Client: My target is an AraC-like DNA-binding protein from Gammaproteobacteria: MALSLPLPHDPRLQQIGDSLQVHLDDPRTLMDWSRCLGASEKTLSRLFQRETGLTFRAWRQRLRLLSALTLLEQGDSVTAVALGCGYDSPSAFISVFRQQFGTTPGNFFMY

My starting design is an 80-residue minibinder: MKEETKERIRKLIKRIIRLVRKIERLKEILENKSDELSEEEKERIRRRIFILEIILDFYIYLLRSQKRRGGGKHGHFAIS

How does it sit?

Consultant: The structures are modelled, so every effect on binding is a prediction rather than a measurement. The binder's second helix lays I51, I55 and F58 across a largely hydrophobic target surface that includes L66, L69, T70 and F108. From its first helix, R18 and K22 form salt bridges with the target's E73.

Client: What does R44D do?

Consultant: R44, on the second helix, only grazes the target's M110. With the change, the modelled interaction gets stronger, making this the best design so far. D44 has no lasting contact, so the benefit is probably indirect. The binder's R15 now meets the target's Q74, and its R48 and L52 meet F108, though I51 leaves F109.

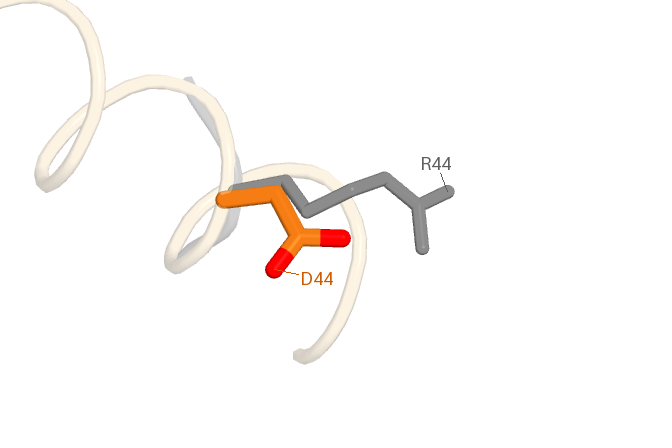
R44D, with the old binder overlaid on the new pose, shows the old side chain in gray and the new in orange, with no target residue (blue in close-ups) near enough to draw. Throughout, dashed lines are the polar contacts of just the one model drawn; the text follows the consensus of the predictions, so the two can differ.

Client: And adding R47M?

Consultant: R47 rests against the target's T103. The modelled interaction holds steady, so arginine stays. Methionine just brushes the target's F101 and F108, while the binder's F50 settles against F101, perhaps an even trade.

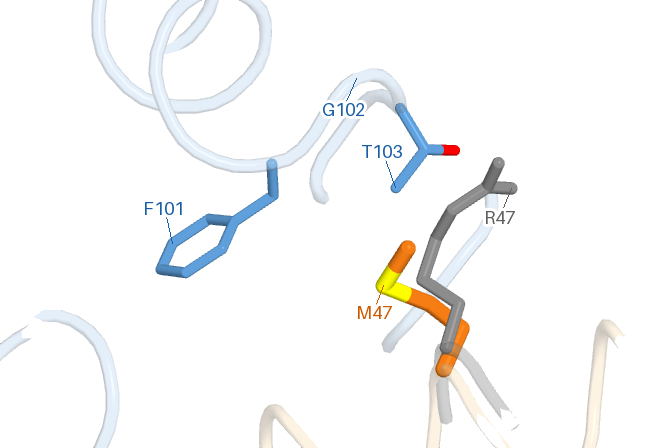
R47M is shown with target residues F101, G102 and T103.

Client: What about R64A, K73E and I79L together?

Consultant: Binder R64 is helical, K73 and I79 are in the tail, and none keeps hold of the target. Predicted binding is about the same, and the changes are dropped. The replacements make no stable contact either, which probably explains it.

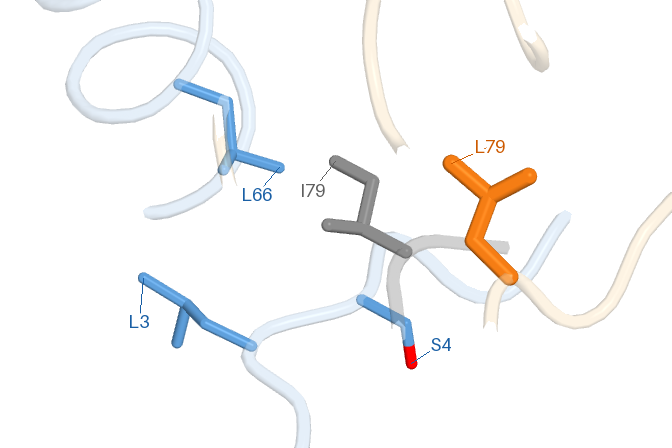
I79L appears with the target's L3, S4 and L66.

Client: How about I54F, Y59H and F77H?

Consultant: I54 touches the target's L3, and F77, in the tail, touches L7 and Q21. Y59 lies against T70 and hydrogen-bonds to its backbone, E73 and Q74. This mutant is expected to be a much weaker binder. It has no reliable pose to inspect. Crowding at 54 or lost aromatic contacts could contribute, but the changes can't be separated.

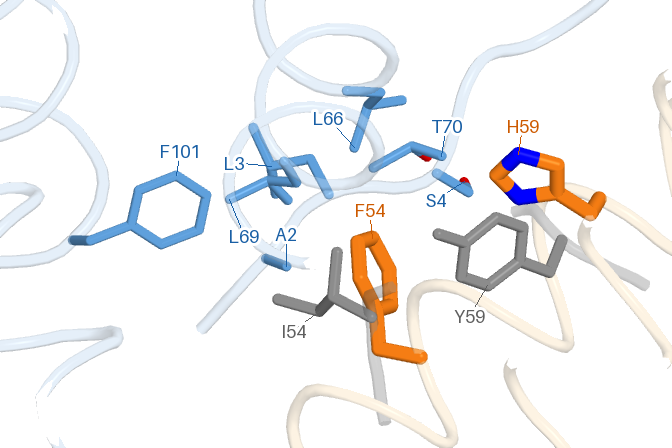
I54F and Y59H are drawn with target residues including L3, L66 and T70.

Client: What happens with R47P and I55R?

Consultant: R47 touches the target's T103, while I55 nestles among L69, T70, E73 and F109. The modelled interaction gets far weaker, and the binder's placement becomes uncertain. Proline can disrupt a helix, and arginine would bring charge into a mostly greasy patch; either could be responsible.

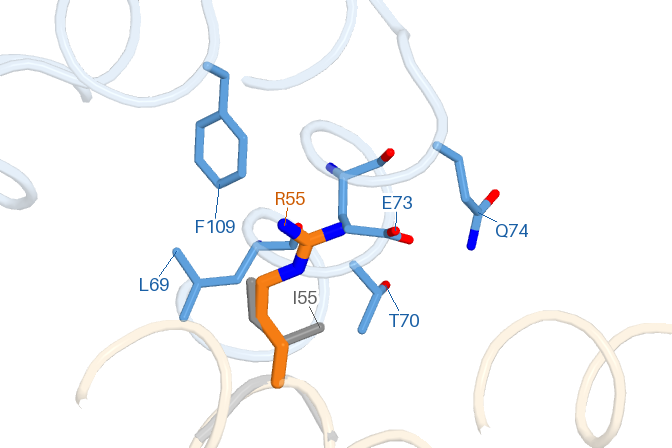
I55R, overlaid on the earlier design's pose, is shown near the target's L69, T70, E73 and F109.

Client: And F50Y with L52F?

Consultant: F50 only skims the target's F101, and L52 leans on F108. The pair is expected to give a stronger binder, and it becomes the best design so far. The pose shifts, with Y50 against F101 and F52 against F108. Better aromatic packing is plausible, though neither change is tested alone.

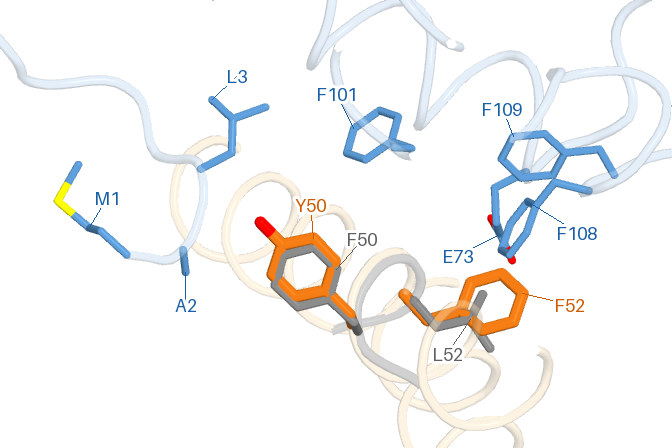
F50Y and L52F appear with target residues including F101, F108 and F109.

Client: What do I51F and Y59K do on that background?

Consultant: I51 sits against the target's F101 and F108, and Y59 bonds to T70, E73 and Q74. Together the changes make the modelled interaction much weaker. F51 keeps the same partners, and K59 forms a salt bridge with E73. However, the binder's R18 loses its own bridge to E73, and R47 loses F101 and T103. Lysine may compete with R18, or the bulkier F51 may displace its neighbours.

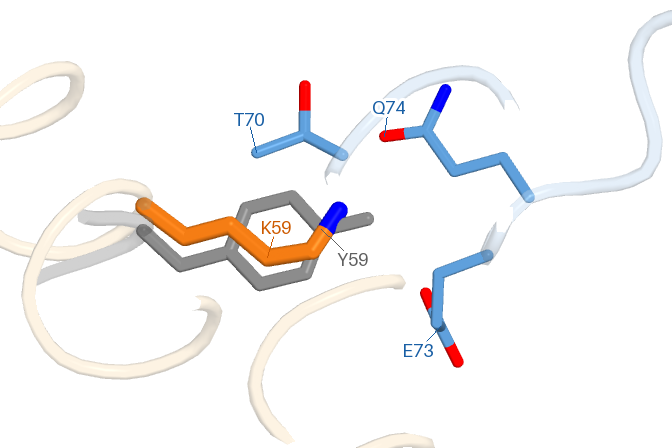
Y59K is shown beside the target's T70, E73 and Q74.

Client: How do K22Y, R47Y and Y59Q fare?

Consultant: K22 pairs with the target's E73. R47 touches T103 and hydrogen-bonds to the backbone of F101, while Y59 holds T70, E73 and Q74. The expectation is a far weaker binder, with no trustworthy pose. Disturbing both partners of E73 may be costly, but no single change can be blamed.

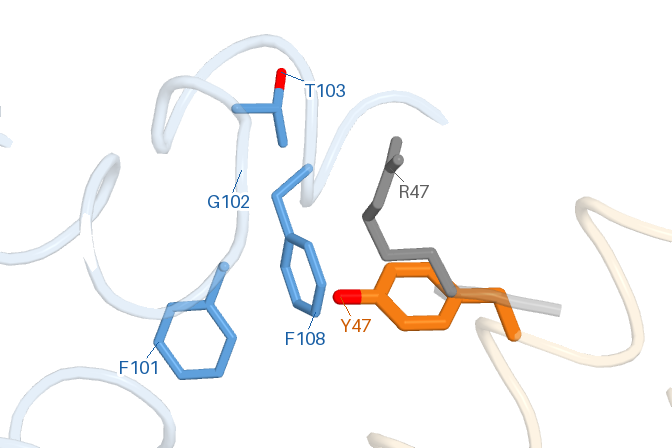
R47Y is drawn with the target's F101, G102, T103 and F108.

Client: What about R69K alone?

Consultant: The binder's R69 forms a salt bridge with the target's D18. The modelled interaction is essentially unchanged, so R69 stays. Lysine, also positive, makes the same bridge.

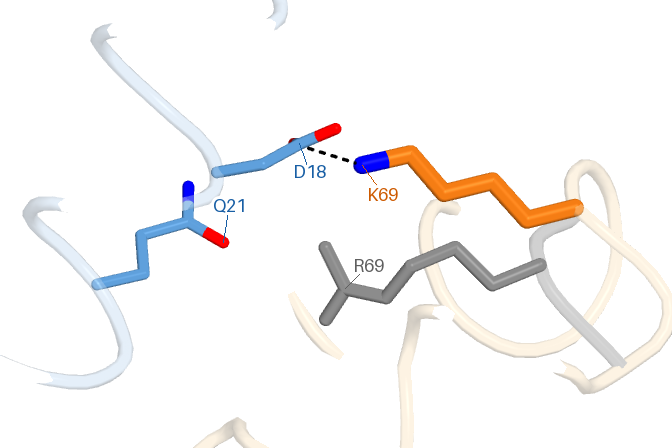
R69K appears beside the target's D18 and Q21.

Client: And R47I, F58I and R68W?

Consultant: R47 holds the target's F101 and T103, F58 spans L63, L66, S67 and T70, and R68 pairs with D18. Predicted binding stays level, and the changes aren't kept. The pose moves: I58 retains L66 and T70, while I47 and W68 make only glancing contact. The binder's R15 replaces K22 in bridging to E73, and its Y50 and I51 reach the target's A2 and L69, which may offset the losses.

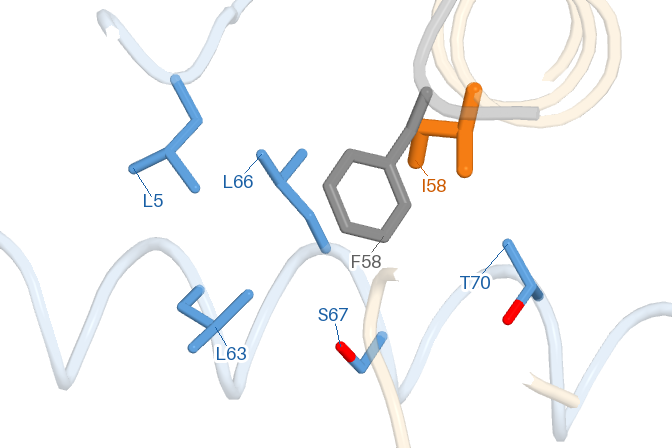
F58I is shown with the target's L5, L63, L66, S67 and T70.

Client: What comes of R69L with I79L?

Consultant: R69 bridges to the target's D18, and I79 hardly reaches Q14. The modelled interaction is about as strong as before, so neither change is adopted. Leucine at 69 still rests on D18, while L79 has no lasting contact. That particular salt bridge seems dispensable.

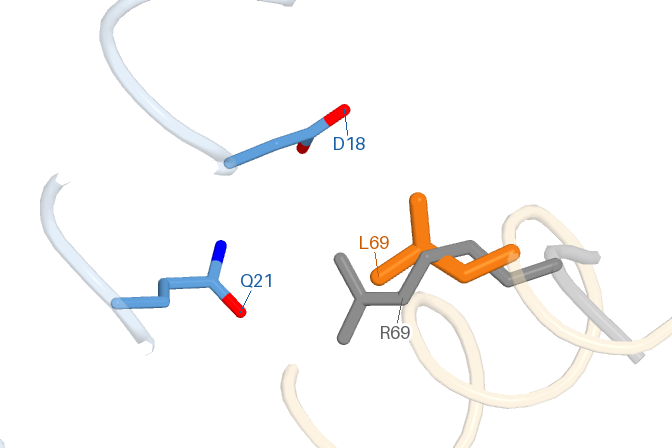
R69L is drawn near the target's D18 and Q21.

Client: How about F52Q, Y61I and S65V?

Consultant: F52 lies on the target's F108. Y61 touches L5 and L7 and hydrogen-bonds to Q21, while S65 grazes D18 and Q21. Here the modelled interaction gets stronger, and this mutant is now the best design so far. Q52 scarcely touches F108, but I61 keeps L5 and L7, and V65 joins it on L7. The binder's D57 gains a hydrogen bond to S4, and F58 reaches L5. Compact hydrophobic side chains may let this target loop lie closer.

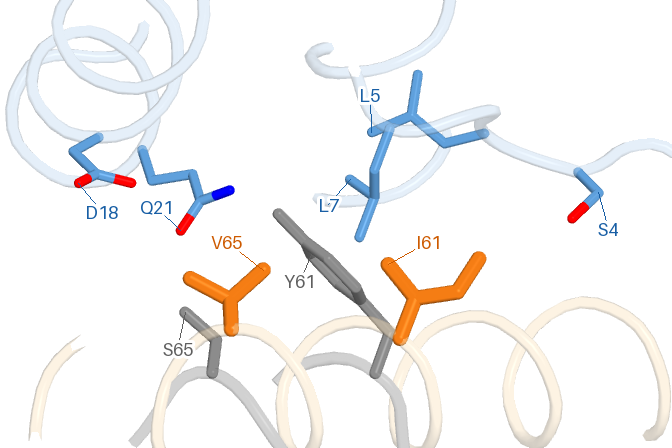
Y61I and S65V appear with the target's S4, L5, L7, D18 and Q21.

Client: What does R47M do in this setting?

Consultant: R47 still holds the target's F101 backbone and T103. The mutant is expected to bind about equally well, so arginine remains. M47 only brushes F101, but other contacts may compensate: the binder's R48 bonds to the N107 backbone, I54 meets F101, and R69 pairs with D18.

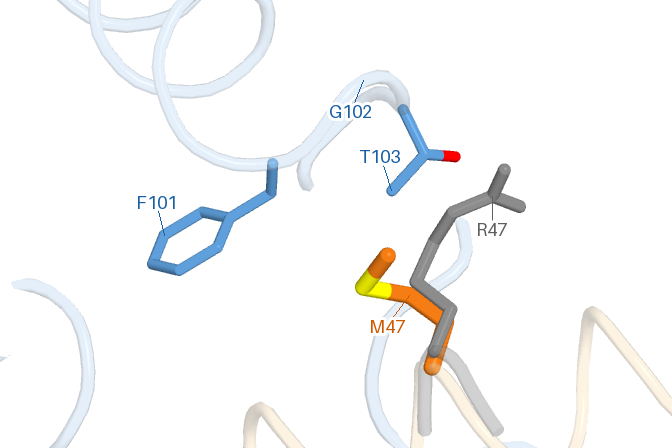
R47M is shown near the target's F101, G102 and T103.

Client: And I61Y by itself?

Consultant: I61 sits against the target's L5 and L7. Restoring tyrosine makes the modelled interaction weaker. Y61 touches L7 and bonds to Q21, but the binder's D57 loses S4, V65 loses L7, and R68 loses its bridge to D18. This isolates a preference for isoleucine in this design, perhaps because the ring holds the loop away.

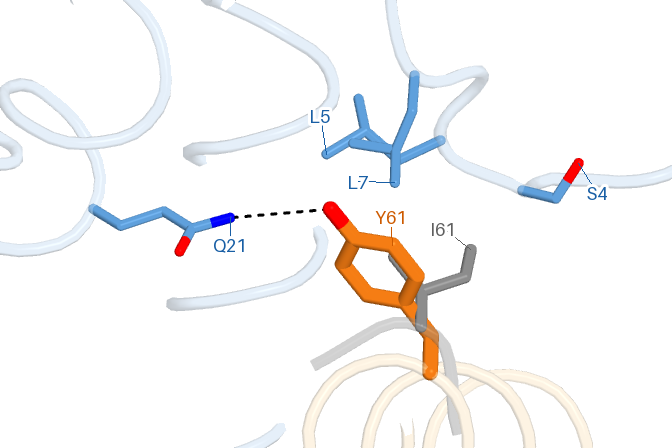
I61Y is drawn with the target's S4, L5, L7 and Q21.

Client: What if E53K accompanies I61Y?

Consultant: E53 has no steady partner on the target, while I61 has L5 and L7. This is expected to be a weaker binder too. K53 finds no partner either. Y61 touches both leucines, yet D57 again loses S4 and V65 loses L7, which points to the tyrosine.

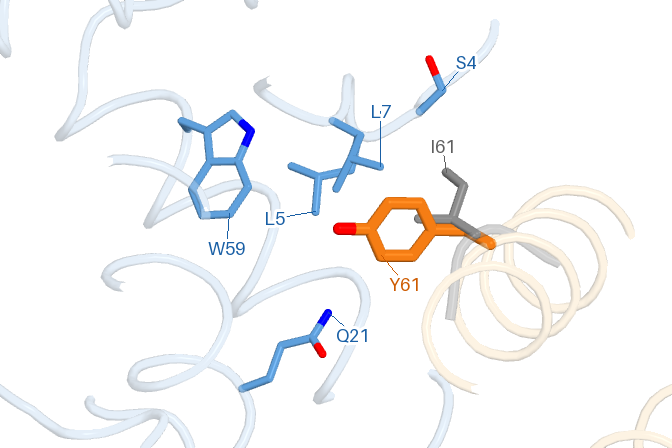
I61Y appears among the target's S4, L5, L7, Q21 and W59.

Client: And L37F with I61Y?

Consultant: L37, in a binder loop, makes no stable target contact, and I61 lies on L5 and L7. Once more the modelled interaction gets weaker. F37 stays out of contact, Y61 touches both leucines, and the binder's R69 gains bonds to D18 and Q21. The D57 bond to S4 disappears in every I61Y mutant, making it a likely part of the cost.

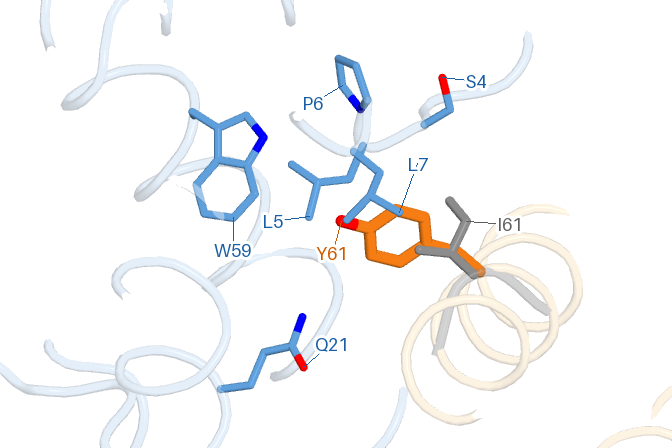
I61Y is shown with target residues including S4, L5, P6 and L7.

Client: Which design comes out best overall?

Consultant: The one carrying R44D, F50Y, L52Q, Y61I and S65V relative to the start. It is expected to be a far stronger binder, and its interface is predicted with confidence: MKEETKERIRKLIKRIIRLVRKIERLKEILENKSDELSEEEKEDIRRRIYIQEIILDFYIILLRVQKRRGGGKHGHFAIS

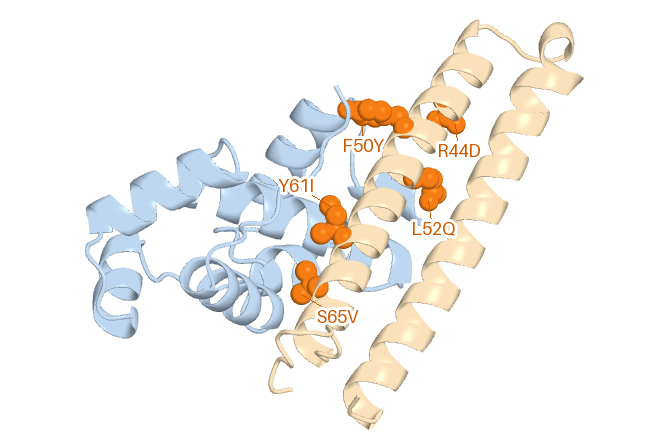
The whole final complex has the target in pale blue, the binder in pale orange and side chains that differ from the start as orange spheres.

Client: So what does this target want from a binder?

Consultant: The predictions favor a helix with a hydrophobic face. Binder Y50 and I51 cover the target's F101, I55 sits by L69 and F109, and F58 covers L66 and T70. Compact I61 and V65 suit the target's L5 and L7, with D57 bonding to S4.

Around that face, they favor positive R18 and K22 near the target's E73, and Y59 bonding to E73 and Q74. Binder position 44 does better with aspartate than arginine, while 47 tolerates methionine and 69 needs no charge.

Avoid tyrosine at 61 in this design. Be wary of proline at 47, arginine at 55, extra bulk at 51 or 54, and replacing K22 or Y59. Each appears in a mutant predicted to bind far more weakly, though always alongside other changes.